Side-chain swaps in a nanobody directed at a DUF3572 domain-containing protein

A largely helical surface that mixes nonpolar and charged side chains poses a chemical problem: a binder must shield the former from water without stranding the latter. The target here is a DUF3572 domain-containing protein from Hyphomicrobiales, and the binder is a 125-residue nanobody. All structures and binding effects below are computed predictions, not experimental findings.

Target sequence: MALLRGKSSLTKQEAEMIGVAGLSYLASDPERIGRFLAVTGLGPENVRAAARDPSFLPALLDHLLANEKELVAFAEEMNLDPARVRTARDVLSPPVVL

Starting nanobody: QVQLQESGGGLVQAGGSLRLSCAASGHTSSLKLMGWFRQAPGKEREFVGAILLEFDYTSYADSVKDRFTISRDNAKNTVYLEMNNLKPEDTAVYYCAALSKSNKGNLSLDNFNYWGQGTQVTVSS

Predicted starting complex, target first:
């Protein structure tokens, strides 16, 4: 079990699916999606086009990660460790190495 | 309950195109995600692509990106997989799968609620 830990324990595909789950989670509640749209400056009509940008899912996961209460709720709904959400975010947009 | 039925599989030469269909029936309004998986002989079932029904957001495995396209009928009961520039390594049984709105759990293979019986795609060189 401990051998499955670490930032790179997720494939890019698995990380993307967690990001898609994040979008589904936000879309299930008008207040959730409304807050995300307000922070990003998007209207509902723009989400489909914005979602094609490779920065969209990392930004969505950052939004979830920024609020611990919402992060825990999302992770519980997805039946996964909140740490995997951080891992997925990093897989989709790896930090710049300086 | 939701039933999924794939169709459109067959034999095609490399470089060719094929369109698969997945017709959903029953309680289809309960679905949030529909997708395609495939399994080649002796290999594990792998993700091909999916569509999040609320926004028509599509996601694809890297191996098929830019060659495969998922779309759906406006009635939201049929999802398509358009496969272009097919390669012998695309040979597999293709399965349609769906995830309900009420399902808790991650979006892995283990959490999809509904599966079709599969349709064979064979790409000859």

Numbering runs sequentially along each chain and follows no antibody scheme. Swaps always name binder residues, here in the binding loops CDR1, CDR2 and CDR3. Each mutant is made from the best design so far, and its swaps carry forward only where stated.

Mutant 1. Asp56Trp + Gly105Asn alters CDR2 and CDR3 of the starting design, which has no reliable placement on the target and hence no assignable contacts. Should the binder carry this pair, its predicted affinity falls. The mutant also lacks a dependable pose, so contacts cannot explain the loss.

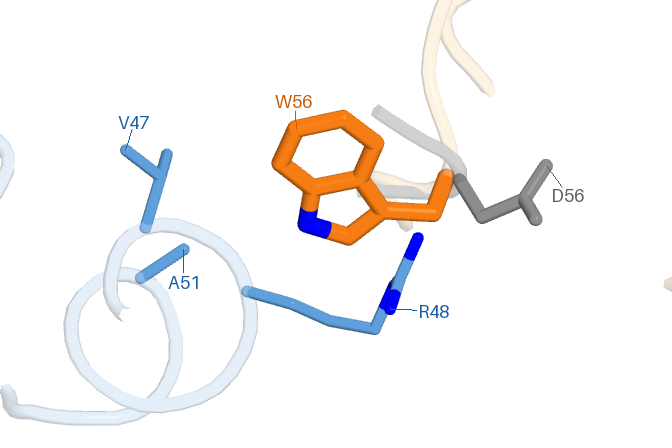
Asp56Trp, with the old side chain in gray, the new one in orange, and target Val47, Arg48 and Ala51 in blue. These views use one predicted model apiece and draw its polar contacts as dashes; only those that persist from model to model count as bonds in the text.

Mutant 2. Leu33Ile + Leu107Gln changes the branching of a CDR1 leucine and makes a CDR3 position polar; neither has known partners. What the pair produces is weaker predicted binding. Placement stays uncertain, and neither swap can be singled out.

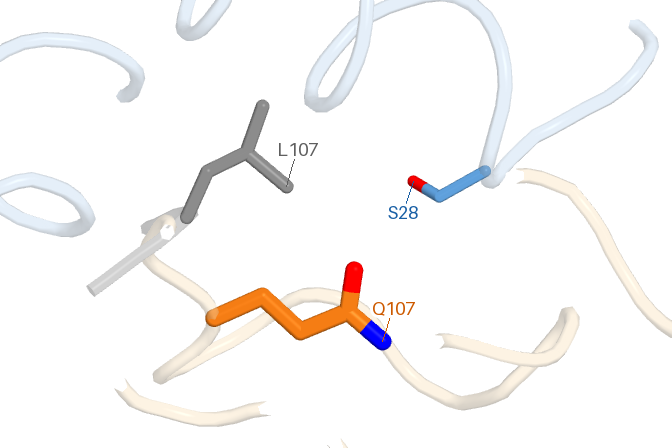
Leu107Gln with target Ser28, the old binder overlaid on the new pose.

Mutant 3. Asp56Leu + Tyr57Asn removes a charge and an aromatic ring from adjacent CDR2 positions whose contacts are undefined. Of the two designs, the starting one is the better predicted binder. No trustworthy interface emerges to suggest why.

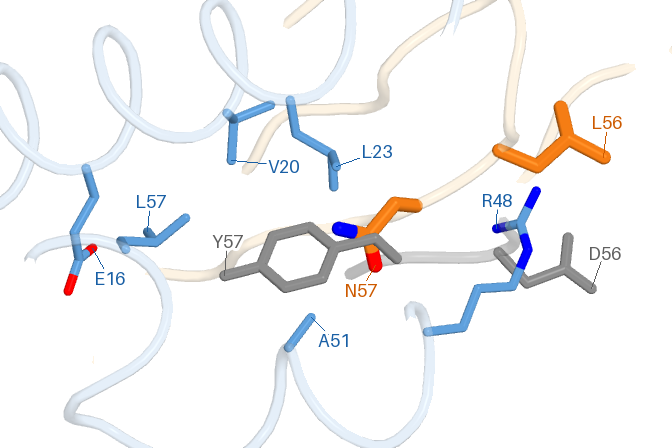
Asp56Leu + Tyr57Asn with target Glu16, Val20, Arg48 and Ala51.

Mutant 4. Leu52Ile + Tyr57Lys reshapes one CDR2 side chain and makes another positive, again without known prior contacts. With these swaps, affinity is expected to fall. The binder remains unplaced, leaving the cause open.

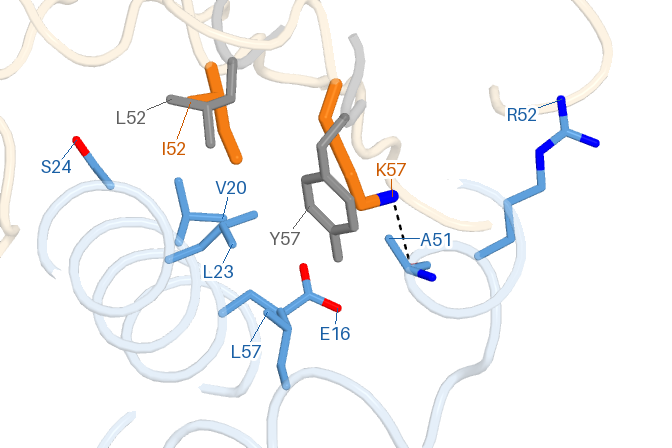
Leu52Ile + Tyr57Lys with target Glu16, Val20, Leu23 and Ser24.

Mutant 5. Gly105His puts an imidazole ring on a CDR3 position with no assigned partner. The modelled result is weaker binding. The pose is still unresolved, though glycine may permit a loop shape that histidine disfavors.

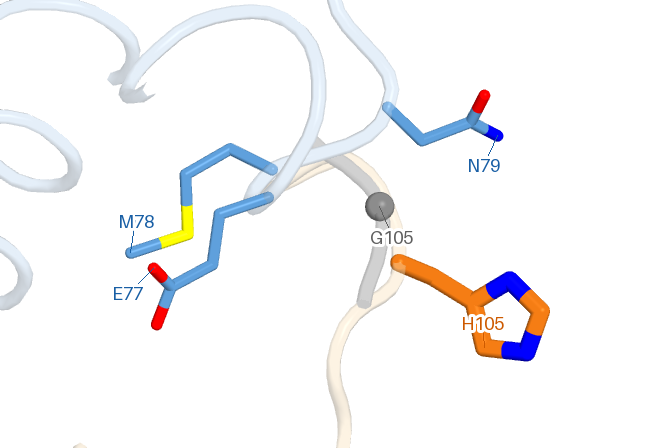
Gly105His with target Glu77, Met78 and Asn79.

Mutant 6. Gly105Arg gives the same glycine a long, positive side chain. Between this mutant and the starting design, the prediction favors the latter. No credible pose appears, but a loss with another, quite different side chain is consistent with a need for glycine.

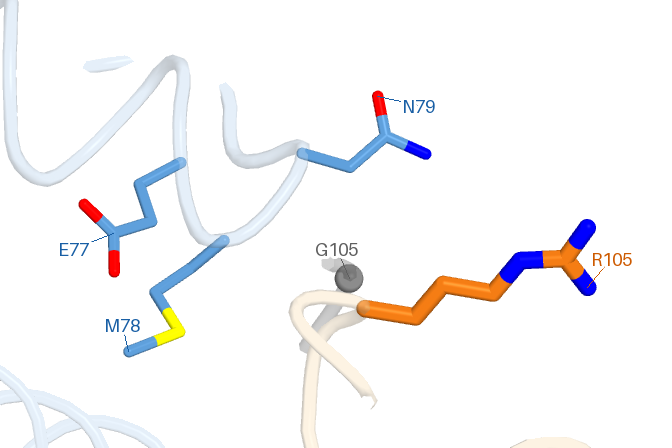
Gly105Arg with target Glu77, Met78 and Asn79.

Mutant 7. Tyr57Ala + Lys104Leu trims the CDR2 tyrosine to a methyl group and removes a CDR3 charge, both at positions without defined contacts. If the binder takes both, its computed affinity drops. Its placement is too uncertain to supply a reason.

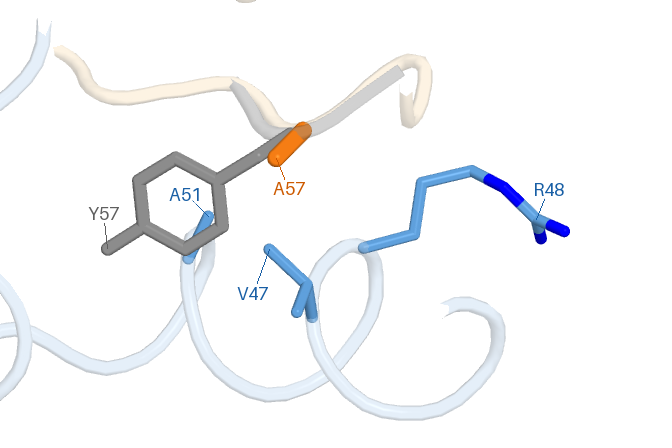
Tyr57Ala with target Val47, Arg48 and Ala51, the old binder overlaid on the new pose.

Mutant 8. Tyr57Leu replaces that tyrosine with a branched aliphatic residue. This swap yields tighter predicted binding and is carried forward. The binder now has a well-defined pose, with its Leu57 against target Val20 and Ala51. These small nonpolar residues probably suit a medium-sized hydrocarbon better than a bulky phenol, or than the polar and very short replacements tried earlier in pairs.

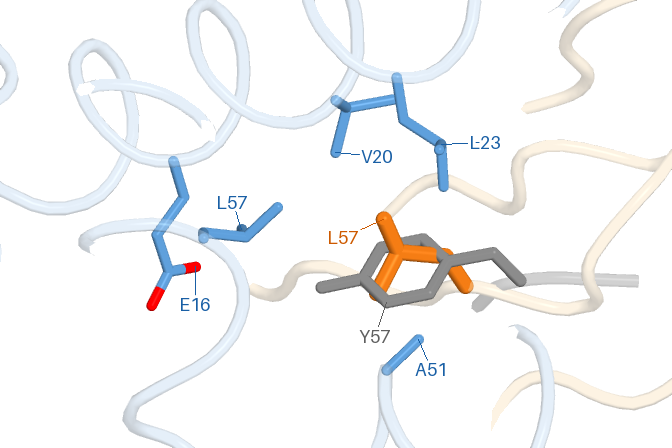
Tyr57Leu with target Val20, Leu23, Ala51 and Leu57.

Mutant 9. Asn106Lys changes a CDR3 residue that rests against target Met78. Of the two, the best design so far is by a wide margin the better predicted binder. The mutant loses its defined pose, perhaps because a longer, charged side chain is hard to accommodate beside methionine.

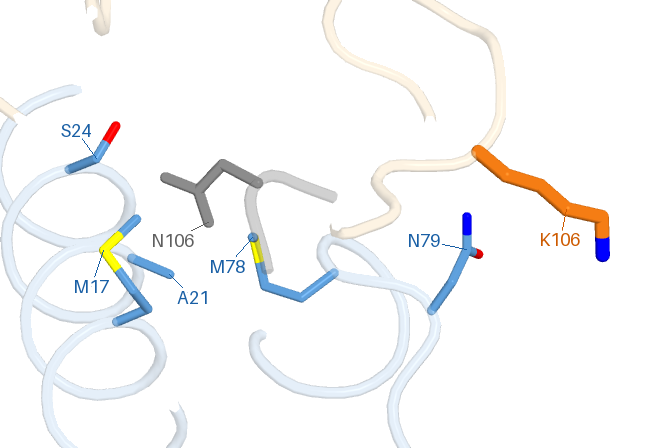
Asn106Lys overlaid on the earlier design's pose, with target Met17, Met78 and Asn79.

Mutant 10. Ser59Arg + Leu107Ile alters a CDR2 serine hydrogen-bonded to target Glu16 and a CDR3 leucine touching target Met17, Ala21 and Met78. Should the binder carry both, its predicted affinity holds about steady, and the pair is not kept. Arg59 forms a salt bridge with target Glu16 and touches target Leu57, but binder Lys65 loses its own bridge to Glu16, and Ile107 retains only target Ala21. The gains and losses plausibly cancel.

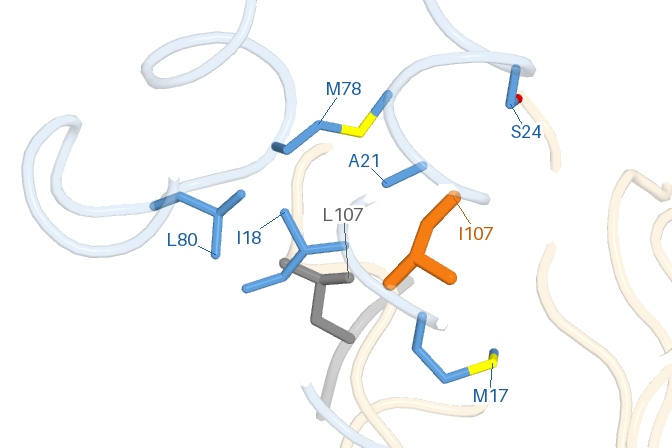
Leu107Ile with target Met17, Ala21 and Met78.

Mutant 11. Phe55Trp + Lys104Asp enlarges a CDR2 ring lying on target Leu23, Ala27 and Val47, and reverses a CDR3 charge in contact with target Glu77. What this produces is weaker modelled binding. The pose becomes unreliable; the indole may crowd its patch, the aspartate may repel the glutamate, or both.

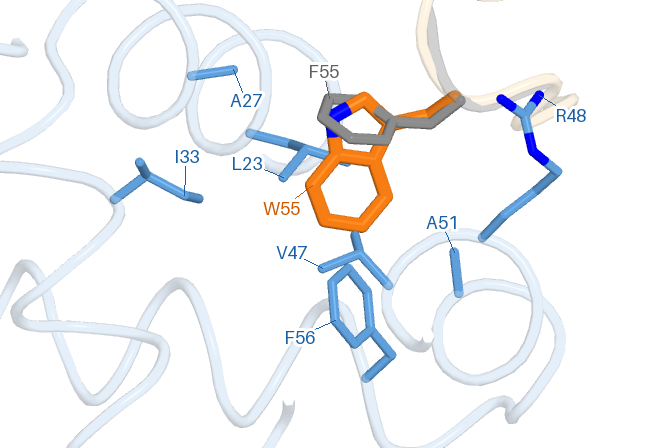
Phe55Trp overlaid on the earlier design's pose, with target Leu23, Ala27 and Val47.

Mutant 12. Phe55Val + Asp56Tyr shrinks the same phenylalanine and replaces its neighbor, which forms a salt bridge with target Arg48. Here the best design so far is predicted to bind far better than the mutant. No dependable contacts remain. Valine may be too short for the nonpolar patch and tyrosine cannot keep the ion pair, but the effects are not separable.

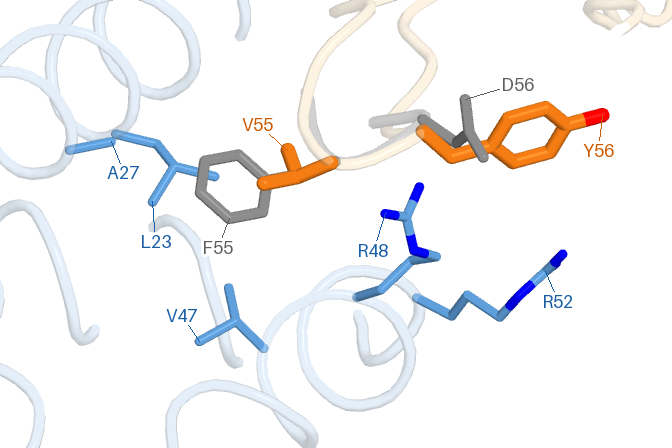
Phe55Val + Asp56Tyr overlaid on the earlier design's pose, with target Leu23, Val47, Arg48 and Arg52.

Mutant 13. Lys32Met + Leu52Gly changes a CDR1 lysine that only grazes target Ser24 and a CDR2 leucine seated on target Val20, Leu23 and Ser24. With both swaps, predicted affinity rises, and they are carried forward. The binder shifts: Met32 lies against target Ala21, Ser24 and Met78, while Gly52 just brushes target Val20. Binder Leu33, Glu54 and Ser59 gain packing against target Val20, Ala27 and Glu16, respectively. Binder Phe55 leaves target Ala27, binder Leu107 leaves target Ala21, and the salt bridge from binder Lys65 is lost. Methionine is probably easier to bury than lysine, and glycine may leave room to settle, although neither is tested alone.

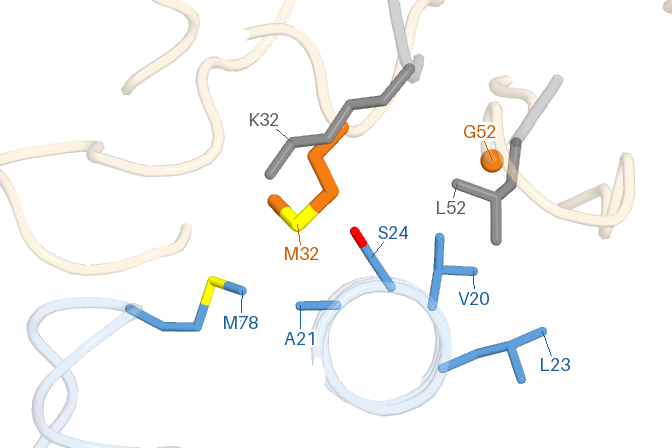
Lys32Met + Leu52Gly with target Val20, Ala21, Leu23, Ser24 and Met78.

Mutant 14. Gly105Met replaces the CDR3 glycine, now in glancing contact with target Met78 and Asn79. The swap produces weaker computed binding. Methionine engages those residues no more closely, although binder Phe55 regains target Ala27. Contacts do not explain the loss; as with the other replacements here, reduced backbone freedom might.

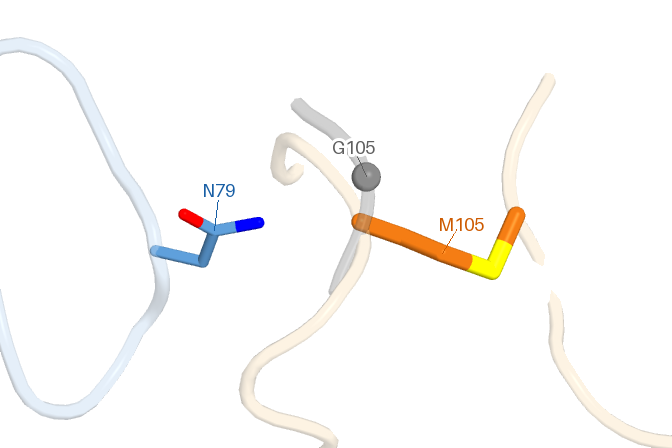
Gly105Met with target Asn79.

Mutant 15. Leu107Val + Leu109Lys alters two CDR3 leucines, the first touching target Met17, Ile18 and Leu80, the second target Glu14 and Met17. Of the two designs, the better predicted binder is the best design so far. In a shifted pose, Val107 meets target Asn79 and Lys109 finds no lasting partner. Binder Phe47 reaches target Met17, and binder Met32 trades target Ala21 for a backbone hydrogen bond to target Ser24. These gains apparently fail to repay the lost leucine packing.

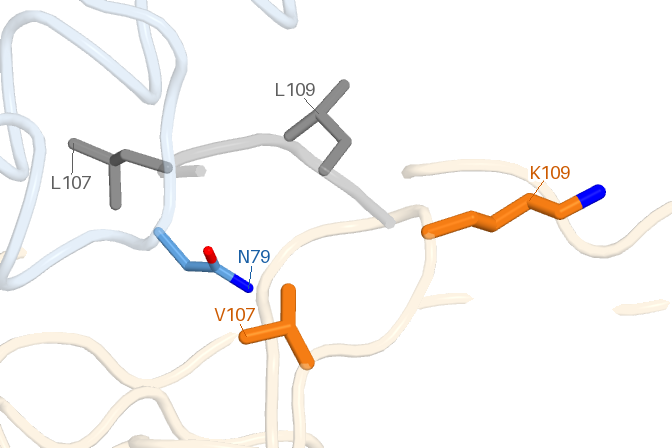
Leu107Val + Leu109Lys with target Asn79, the old binder overlaid on the new pose.

Mutant 16. Leu57Ile + Thr58Leu changes a CDR2 leucine touching target Val20, Ala51 and Leu57, and a threonine with no stable target contact. Should the binder carry the pair, its expected affinity rises, so both are kept. Ile57 retains those partners and adds target Leu23 and Phe56, while Leu58 stays unengaged. Isoleucine's branching may fit the patch better, but an indirect contribution from Leu58 cannot be excluded.

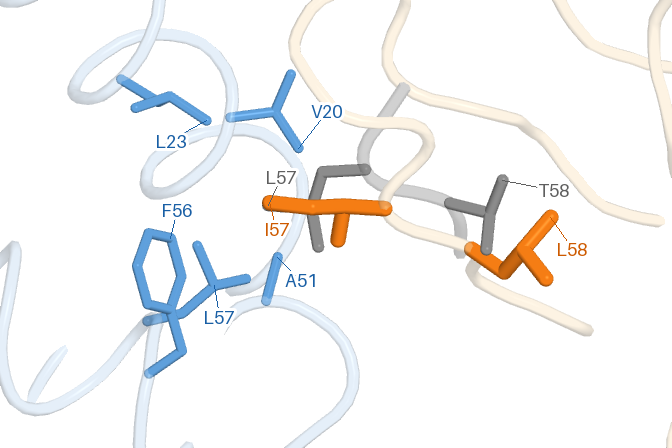
Leu57Ile + Thr58Leu with target Val20, Leu23, Ala51, Phe56 and Leu57.

Mutant 17. Phe55Leu replaces the CDR2 ring that now contacts target Leu23, Val47 and Arg48. What it produces is much tighter predicted binding, and it is retained. Leu55 keeps target Leu23 and Arg48, exchanges Val47 for Ala51 and Phe56, and makes a backbone hydrogen bond to target Arg52; binder Leu107 loses target Met78. Leucine probably lets the loop approach more closely than an aromatic ring does, while offering reach that valine lacks.

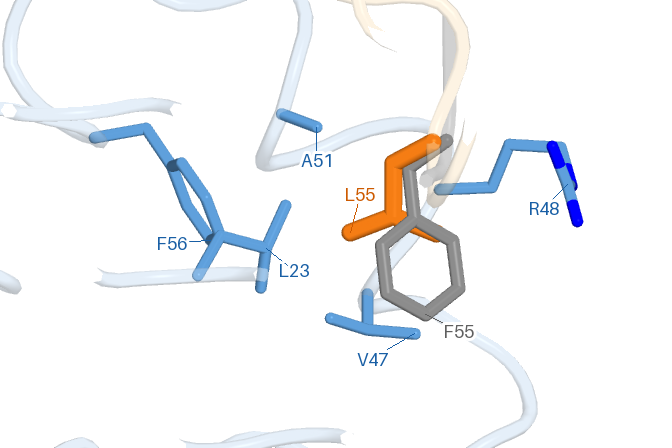
Phe55Leu with target Leu23, Val47, Arg48, Ala51 and Phe56.

Mutant 18. Leu33Asp puts a carboxylate where a CDR1 leucine covers target Val20. Of the two, the best design so far is much the stronger predicted binder. The mutant cannot be placed reliably, likely because burying a charge against valine costs hydration and supplies no partner in return.

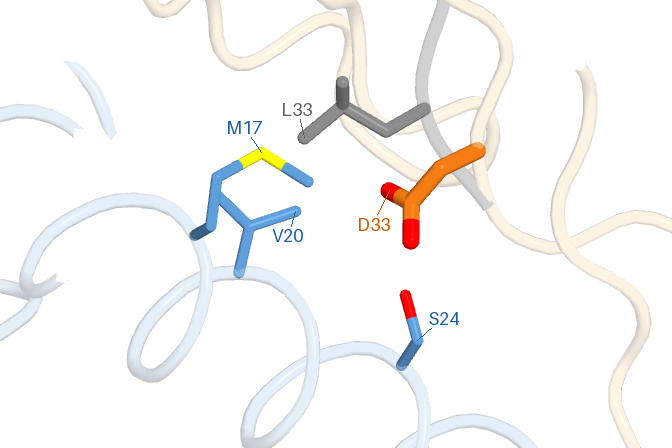
Leu33Asp with target Met17, Val20 and Ser24.

The best design overall is mutant 17, which carries Lys32Met + Leu52Gly + Phe55Leu + Tyr57Ile + Thr58Leu. Its interface is modelled with confidence, and it is predicted to bind far better than the start.

Final nanobody: QVQLQESGGGLVQAGGSLRLSCAASGHTSSLMLMGWFRQAPGKEREFVGAIGLELDILSYADSVKDRFTISRDNAKNTVYLEMNNLKPEDTAVYYCAALSKSNKGNLSLDNFNYWGQGTQVTVSS

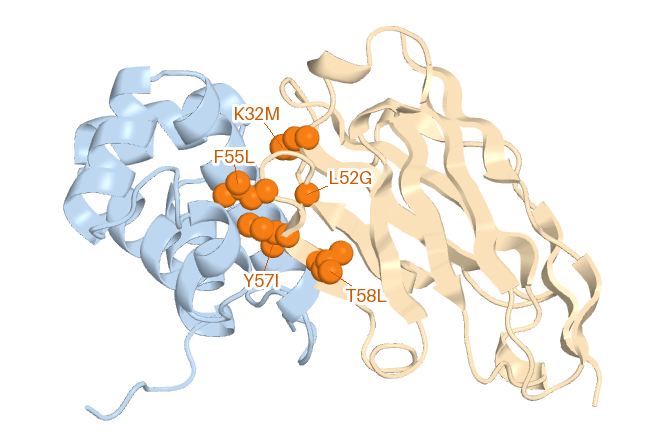
The final complex, with the target pale blue, the binder pale orange, and side chains that differ from the start as orange spheres.

Against this target, the predictions favor medium-sized nonpolar side chains across all three loops. In CDR2, Leu55 and Ile57 together cover target Val20, Leu23, Ala51, Phe56 and Leu57. In CDR1, Met32, favored jointly with Gly52 in CDR2, meets target Ala21 and Ser24, and Leu33 covers target Val20. In CDR3, Leu99, Leu107 and Phe112 gather around target Met17, and Leu109 rests on target Glu14. Hydrogen bonds supplement this packing: binder Ser59 bonds to target Glu16, and backbone bonds link binder Leu55 and Asp56 to target Arg52, and binder Tyr60, Lys104 and Leu107 to target Gln13, Asn79 and Arg84, respectively.

The predictions disfavor aromatic rings at binder positions 55 and 57, aspartate at 33, lysine at 106 and every tested replacement of Gly105. Less directly, since the evidence comes from paired swaps, they favor leaving binder Asp56, Lys104, Leu107 and Leu109 in place.